Minibinder substitutions against an Aeromonas N-acetyltransferase

The binder covers a face of an Aeromonas N-acetyltransferase where exposed strands, with aromatic, aliphatic and acidic side chains, meet neighboring loops and helices. The structures shown are computed, as is every effect on binding, and none is measured.

Target sequence: MTHPVSLSEAIIDIGDNQFLSHVTHEILIENKVIGHLLYTEYDWGLANDLKTARRWLDRDETYLGRLKKYLLDDSYTIATISDIISQGVTGPRKCIIIDDVSMTPFYMGLGIEKHVIRRLLKESEMKYSFAMCPAWDCLCDRMAIEDEDKVAEMNKLGLCPIDDYIMIRYLDDEMLNDLITAEA

Starting binder sequence: MKEEIRALRRKIKELKELKYALFEELEENASSNSSSASRIRRSAELFQVLYEMRKYKYKLRKLEKEER

In silico complex, binder last:
């Protein structure tokens, strides 16, 4: 017997960084909360200029500060990658950062985590220019799988490592993902 | 350097335990029948834990790559 998985309405928290919205969905089966989906929306389109958006990233102590390579300073990288990022500027001026999918113990490891992420990415097409996650910690700790396997699972969802720290999947233009793969 | 790596791993472990404790509260509640304010607070607590954990994991990742 199949029990459909659904998501609650979003709980949105705009913390100290006005360009970041933290979104929580409760994951439900038959109105029972069985987990949480957490992601962050980064909307640089809200800035009057890129200098203002960049200022908030300059002080980030996590991997998010690396977004500057791909969003705000296109002279930074290999010309081919810089051209890809510059073309992304003509699309949506925001991205989705997959933070966590955590299940209660009874529901862990049943494939729900991957299903929820897959749905999120499908619903994110044309809404965000790209999705990202860290290349060393891509799934919740409760999946009870090795870190290398977590990266492989996100790879199956279309995210590709672009350096030692970040995996990306372009959502606005799927052909850009082929260029990442060719350079790896 | 090894001492700093051990300290970072300990901090990450403590944050993982806090994250698990927050999820155990969810499991003890058979449904999400809490108020909007309570749900927002839990969301904010989870993101605070995740941010701190990601900060230390990122620093740890950089140190481990330097060790070769």
């Amino acid at each position: 017997m199949t029990h459909p998985v659904s998501l609650s309405e979003a709980i949105i928290d705009i913390g100290d960084n006005q360009f970041l919205s933290h979104v929580t969905h409760e994951i439900l089966i038959e109105n029972k909360v069985i987990g949480h989906l957490l992601y962050t929306e980064y909307d640089w389109g809200l800035a009057n200029d890129l200098k203002t958006a960049r200022r908030w990233l300059d002080r980030d102590e996590t991997y998010l500060g690396r977004l500057k390579k791909y969003l705000l300073d296109d002279s930074y990288t290999i010309a081919t990658i810089s051209d890809i990022i510059s073309q992304g500027v003509t699309g949506p001026r925001k991205c989705i950062i997959i933070d966590d999918v955590s299940m209660t113990p009874f529901y862990m490891g049943l494939g729900i985590e991957k299903h929820v992420i897959r749905r999120l990415l499908k619903e994110s097409e044309m809404k965000y220019s790209f999705a990202m996650c860290p290349a060393w910690d891509c799934l919740c700790d409760r999946m009870a799988i090795e870190d290398e396997d977590k990266v492989a699972e996100m790879n199956k969802l279309g995210l590709c490592p672009i350096d030692d720290y970040i995996m990306i999947r372009y959502l606005d233009d799927e052909m850009l993902n082929d260029l990442i793969t060719a350079e790896a | 350097m090894k001492e700093e790596i051990r300290a970072l791993r300990r901090k990450i472990k403590e944050l993982k335990e806090l994250k698990y404790a927050l999820f155990e509260e969810l499991e003890e509640n058979a449904s999400s029948n809490s108020s909007s304010a309570s749900r927002i607070r839990r969301s904010a607590e989870l993101f605070q834990v995740l941010y701190e954990m990601r900060k230390y994991k990122y620093k740890l990742r950089k140190l481990e790559k330097e060790e070769r």

The 68-residue binder contacts the target through two helices joined by a loop. Each mutant is made from, and compared with, the best design so far, called the working design.

The first mutant, A30E, R39F and L46H, ranks far lower. Binder Ala30 in the loop only grazes target Val33. On helix 2, Arg39 forms a salt bridge with target Glu26, and Leu46 lies against target His36 and Leu38. Phenylalanine cannot keep that bridge and histidine makes the packing surface more polar, but no reliable pose emerges to show which matters.

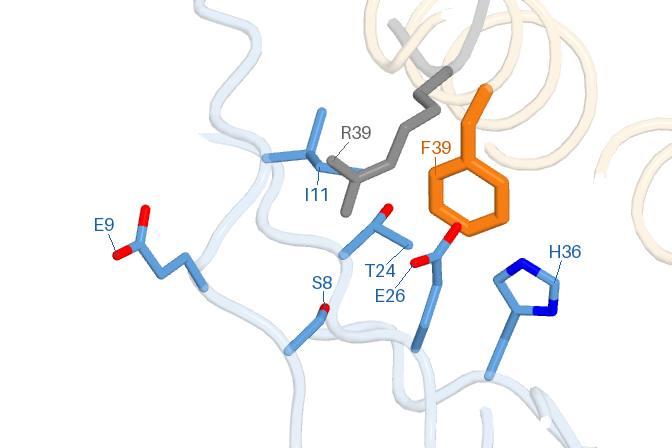
R39F overlaid on the earlier pose near target Ile11 and Glu26, with the old side chain gray, the new one orange and target residues blue. Dashes in these pictures mark polar contacts in a single prediction; a bond that most other predictions lack is treated as absent in the text.

Together, F23Q, L26K, R39K and K55V are predicted to be very harmful, and the binder's placement becomes uncertain. On helix 1, Phe23 covers target His36 and Ser102, and Leu26 covers Val33 and His36, so polar replacements plausibly weaken this patch. K55V also removes the charge paired with target Glu61, while R39K keeps its charge.

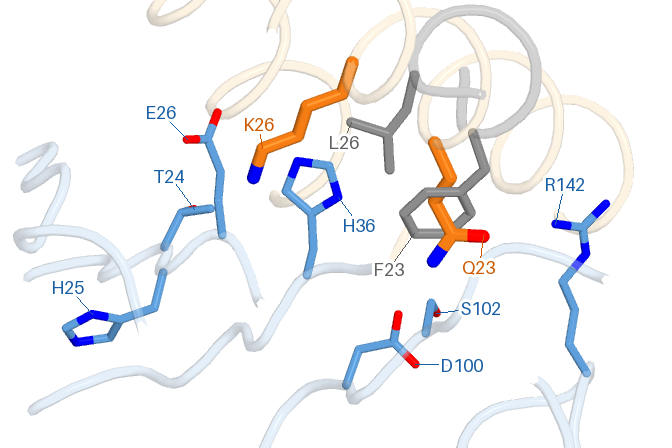
F23Q and L26K overlaid on the earlier pose, near target His36 and Ser102.

Combining Y20F, E27R, A30V and Y51M also ranks far lower, with no dependable pose. Binder Tyr20 and Ala30 have only marginal contacts, Glu27 rests on target Thr104, and Tyr51 on Thr62. E27R reverses a charge, but these contacts do not explain so large a drop.

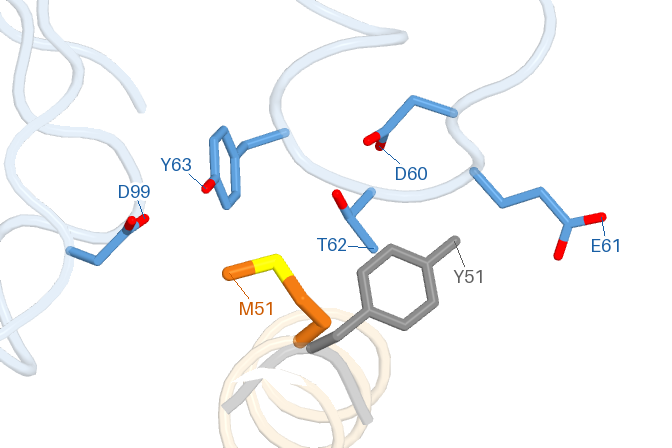
Y51M near target Glu61, Thr62 and Tyr63.

A30S, S32K and S43W give a much lower rank, and the complex is not confidently modelled. The two loop positions have little contact to lose, whereas binder Ser43 on helix 2 hydrogen bonds to target Thr24. Tryptophan removes the hydroxyl and may be too bulky so close to the strand.

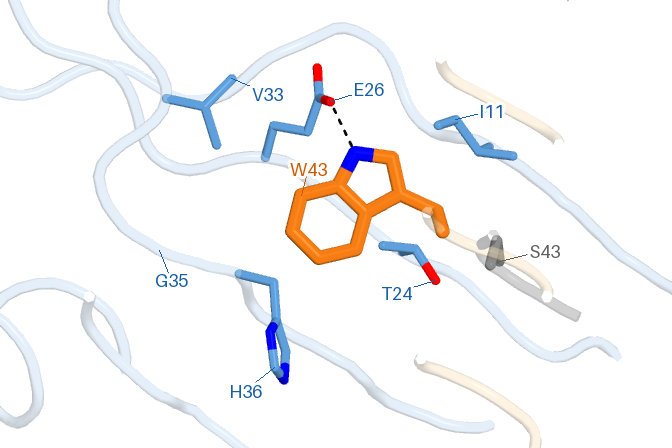
S43W near target Thr24, Val33 and His36.

The set K16I, E27A, L46F and R61M is predicted to be helpful and becomes the working design. On helix 1, Ile16 gives up the lysine's contact with target Asp141, while Ala27 still touches Thr104. On helix 2, Phe46 rests on target His36. Met61 loses arginine's hydrogen bond to the target Asp164 backbone but packs against that residue, Trp136 and Tyr165. The binder's Lys55 also loses its salt bridge. Uncharged side chains may suit these partly aromatic surfaces, though no single substitution can be credited.

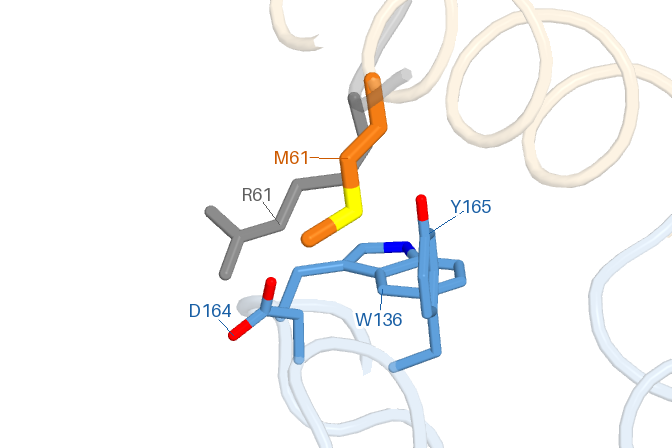
R61M beside target Trp136, Asp164 and Tyr165.

Y20F with F23L ranks higher, and both are carried forward. Without its hydroxyl, binder residue 20 moves from target Arg142 to Ser102 and Met108. Leu23 keeps the phenylalanine's contacts with target His36 and Ser102 through Thr104 and adds Gly35, while binder Glu24 now reaches target Pro105. Helix 1 seems to sit more snugly. Since Y20F was also in an earlier, much lower-ranked mutant, its value may depend on the accompanying substitutions.

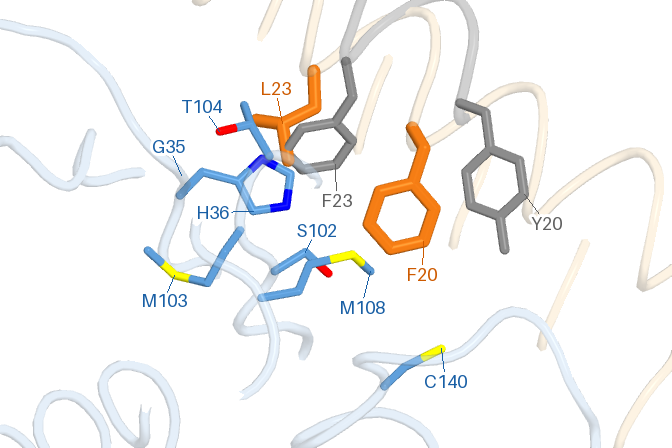
F23L and Y20F among target Gly35, His36, Ser102 and Met108.

F47L, R54H, Y58Q and M61L, all on helix 2, are predicted to be strongly harmful and leave the pose unresolved. Binder Phe47 spans target His22, Val23, Leu38, Tyr39 and Asp99, Arg54 forms salt bridges with Asp99 and Asp137, Tyr58 lies against Thr62 and Arg66, and Met61 against Trp136 and Tyr165. Losing two rings and those bridges at once may remove too much of the helix's support.

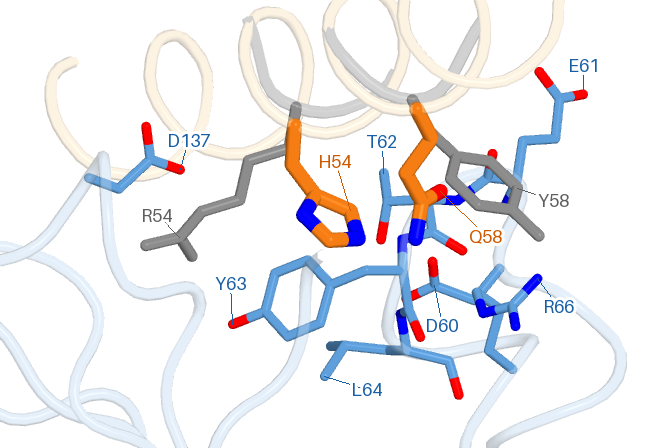
R54H and Y58Q overlaid on the earlier pose, near target Tyr63, Arg66 and Asp137.

A mutant with I40T, R42I and Y51A ranks far lower and has no trustworthy pose. Binder Ile40 touches target Asp13, Tyr51 touches Thr62, and Arg42 has no stable partner. Two contacting side chains shrink and a probably exposed charge turns hydrophobic, but the cause remains unclear.

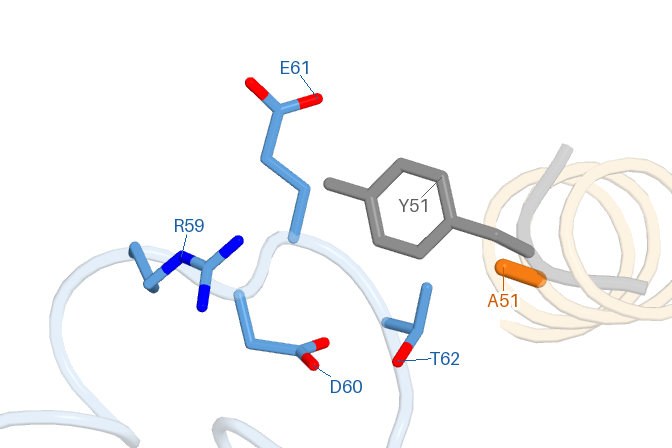
Y51A overlaid on the earlier pose, near target Glu61 and Thr62.

Y51A, R54H and K57Q together rank higher and enter the working design. The pose shifts, and binder Ala51 leaves target Thr62 to brush Tyr63 and Arg66. His54 gives up arginine's salt bridges and packs against target Tyr63, Asp99 and Ala135. Gln57 trades lysine's bridge to Asp137 for contacts with Ala135, Cys138 and Tyr165. Shorter side chains may let helix 2 settle differently. Y51A and R54H each appeared in a far lower-ranked mutant, so a poor combination need not rule out its parts.

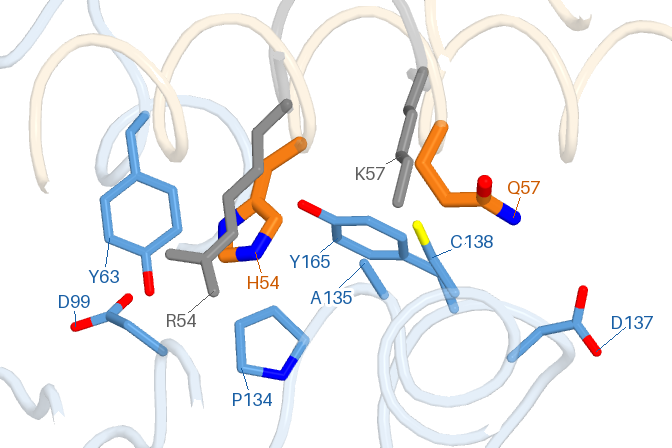
R54H and K57Q near target Tyr63, Asp99, Ala135 and Tyr165.

With L23N, H54D, Y58M and R68Y, the rank falls far lower. Binder Asn23 hydrogen bonds to target His36 and the Met103 backbone but loses leucine's broad packing. Asp54 gains a salt bridge with target Arg66 while leaving Asp99 and Ala135. Met58 loses target Tyr165, and the terminal Tyr68 cannot keep arginine's bridge to Asp164. The new polar bonds apparently do not make up for these losses.

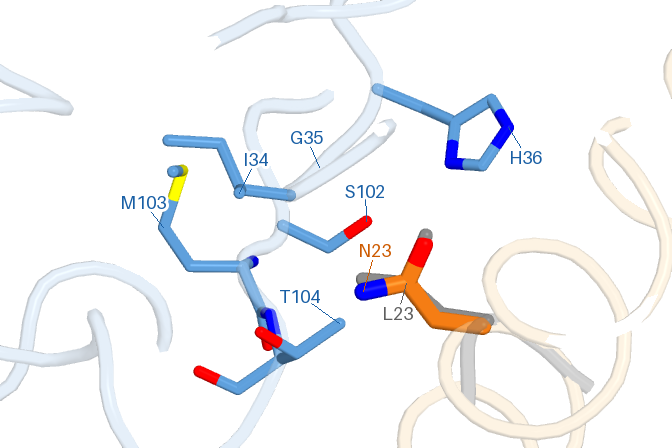
L23N near target Gly35, His36 and Met103.

The pair F20Y and Y58W is predicted to be harmful. Binder Tyr20 keeps target Ser102 and Met108 but loses Arg142, and Trp58 touches Arg66 and Tyr165 just as tyrosine does. The restored hydroxyl may sit poorly beside methionine, although the contacts change too little to settle the cause.

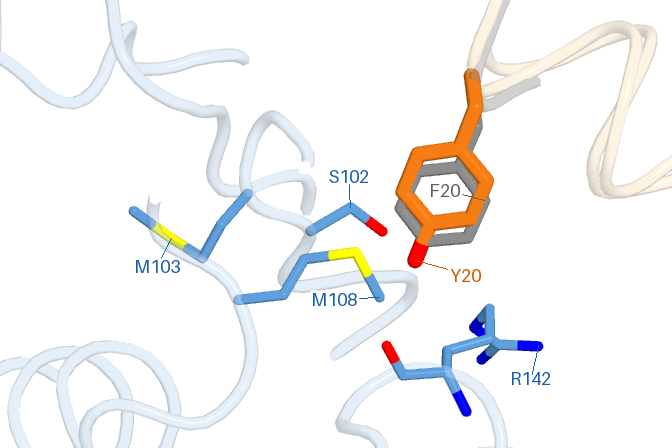
F20Y beside target Ser102, Met108 and Arg142.

F47H plus Y58F ranks lower. Binder His47 hydrogen bonds to target Thr24 and the Val23 backbone and retains His22 and Leu38, but no longer packs against Val23, Tyr39 or Asp99. Phe58 keeps the tyrosine's partners, which makes the smaller, more polar ring at 47 the likelier cause.

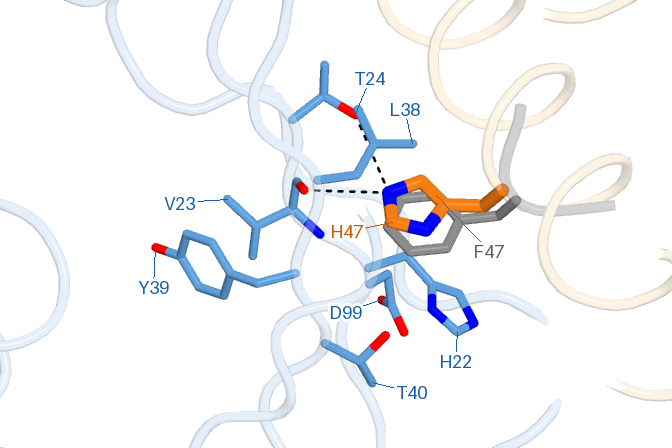
F47H among target His22, Val23, Thr24 and Leu38.

I16E and F47H are jointly predicted to be harmful. Binder Ile16 now lies against target Cys138, a contact that glutamate exchanges for a faint one with Arg142, and neighboring Phe20 loses target Met108. His47 again bonds to target Thr24 while covering less of the strands. Lost packing on either helix could account for the result.

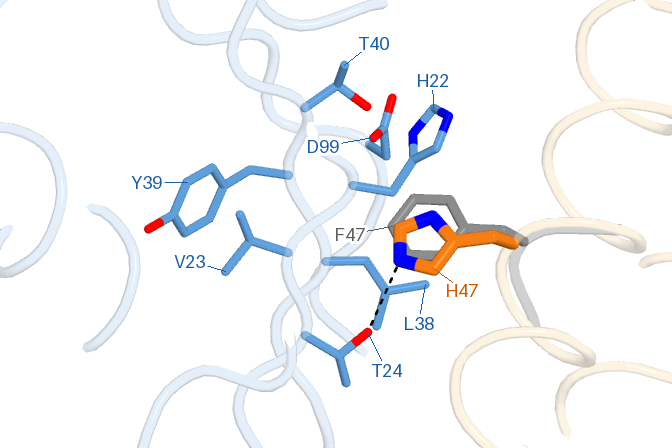
F47H near target Thr24, Leu38 and Tyr39.

The combination I16E, F47H and K62D likewise ranks lower than the working design. Binder Lys62 has no lasting target contact, whereas Asp62 forms a salt bridge with target Arg66, and Glu16 rests against Arg142. Placing acids beside these arginines is not enough, perhaps because His47 still covers less than phenylalanine does.

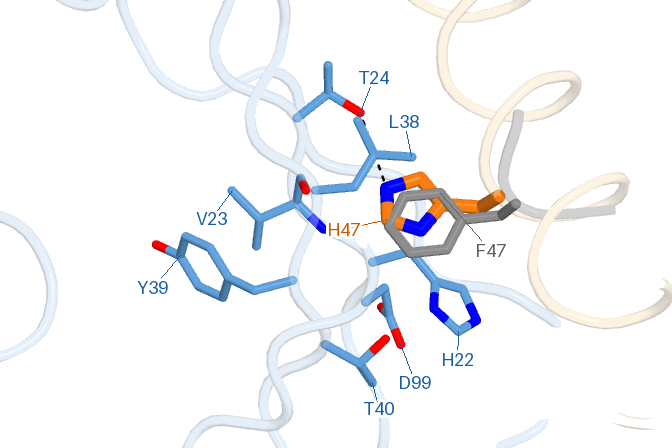
F47H near target His22, Val23 and Asp99.

For L23H, K55D and Y58D, the prediction is severe harm. Binder His23 hydrogen bonds to target His36 but loses Gly35, Met103 and Thr104. Asp55 loses lysine's contact with target Arg66, and Asp58 hardly reaches that arginine and leaves Tyr165. The pose shifts, and binder Phe20, Leu26 and Leu50 lose contacts too. Complementary charge seems a poor replacement for packing here.

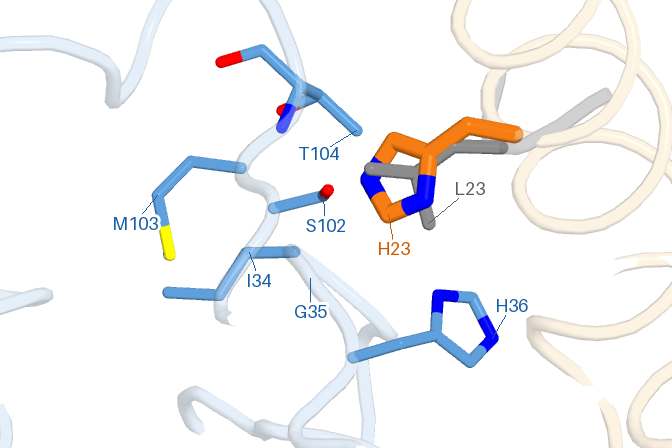
L23H near target Gly35, His36 and Ser102.

The best design overall carries K16I, Y20F, F23L, E27A, L46F, Y51A, R54H, K57Q and R61M. It ranks far higher than the start, with a confidently predicted interface.

Final binder sequence: MKEEIRALRRKIKELIELKFALLEELAENASSNSSSASRIRRSAEFFQVLAEMHKYQYKLMKLEKEER

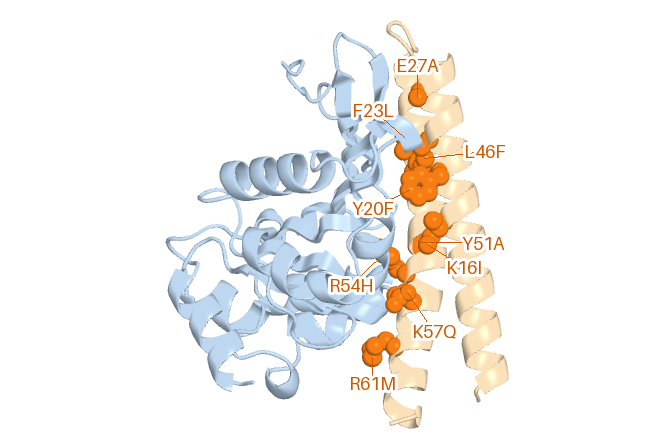
The final complex, with the target pale blue, the binder pale orange and side chains that differ from the start as orange spheres.

For this target, the predictions favor broad, mostly uncharged packing from both helices, though every position was changed only in combination. On binder helix 1, they favor leucine at 23 over target Gly35, His36 and Ser102 through Thr104, phenylalanine at 20 against Met108, and aliphatic side chains at 16 and 26. On helix 2, Phe46, Phe47 and Leu50 cover the strands around target Leu38. Further along, they favor a small residue at 51, His54 against target Tyr63 and Ala135, and Gln57, Tyr58 and Met61 around target Tyr165. Polar links persist from binder Lys19, Arg39, Ser43 and Arg68 to target Asp100, Glu26, Thr24 and Asp164, respectively.

The predictions argue against polar side chains at binder positions 23 and 47, bulk at 43, and replacing Tyr58, especially with a nonaromatic residue. They also disfavor giving up packing to gain a hydrogen bond or salt bridge.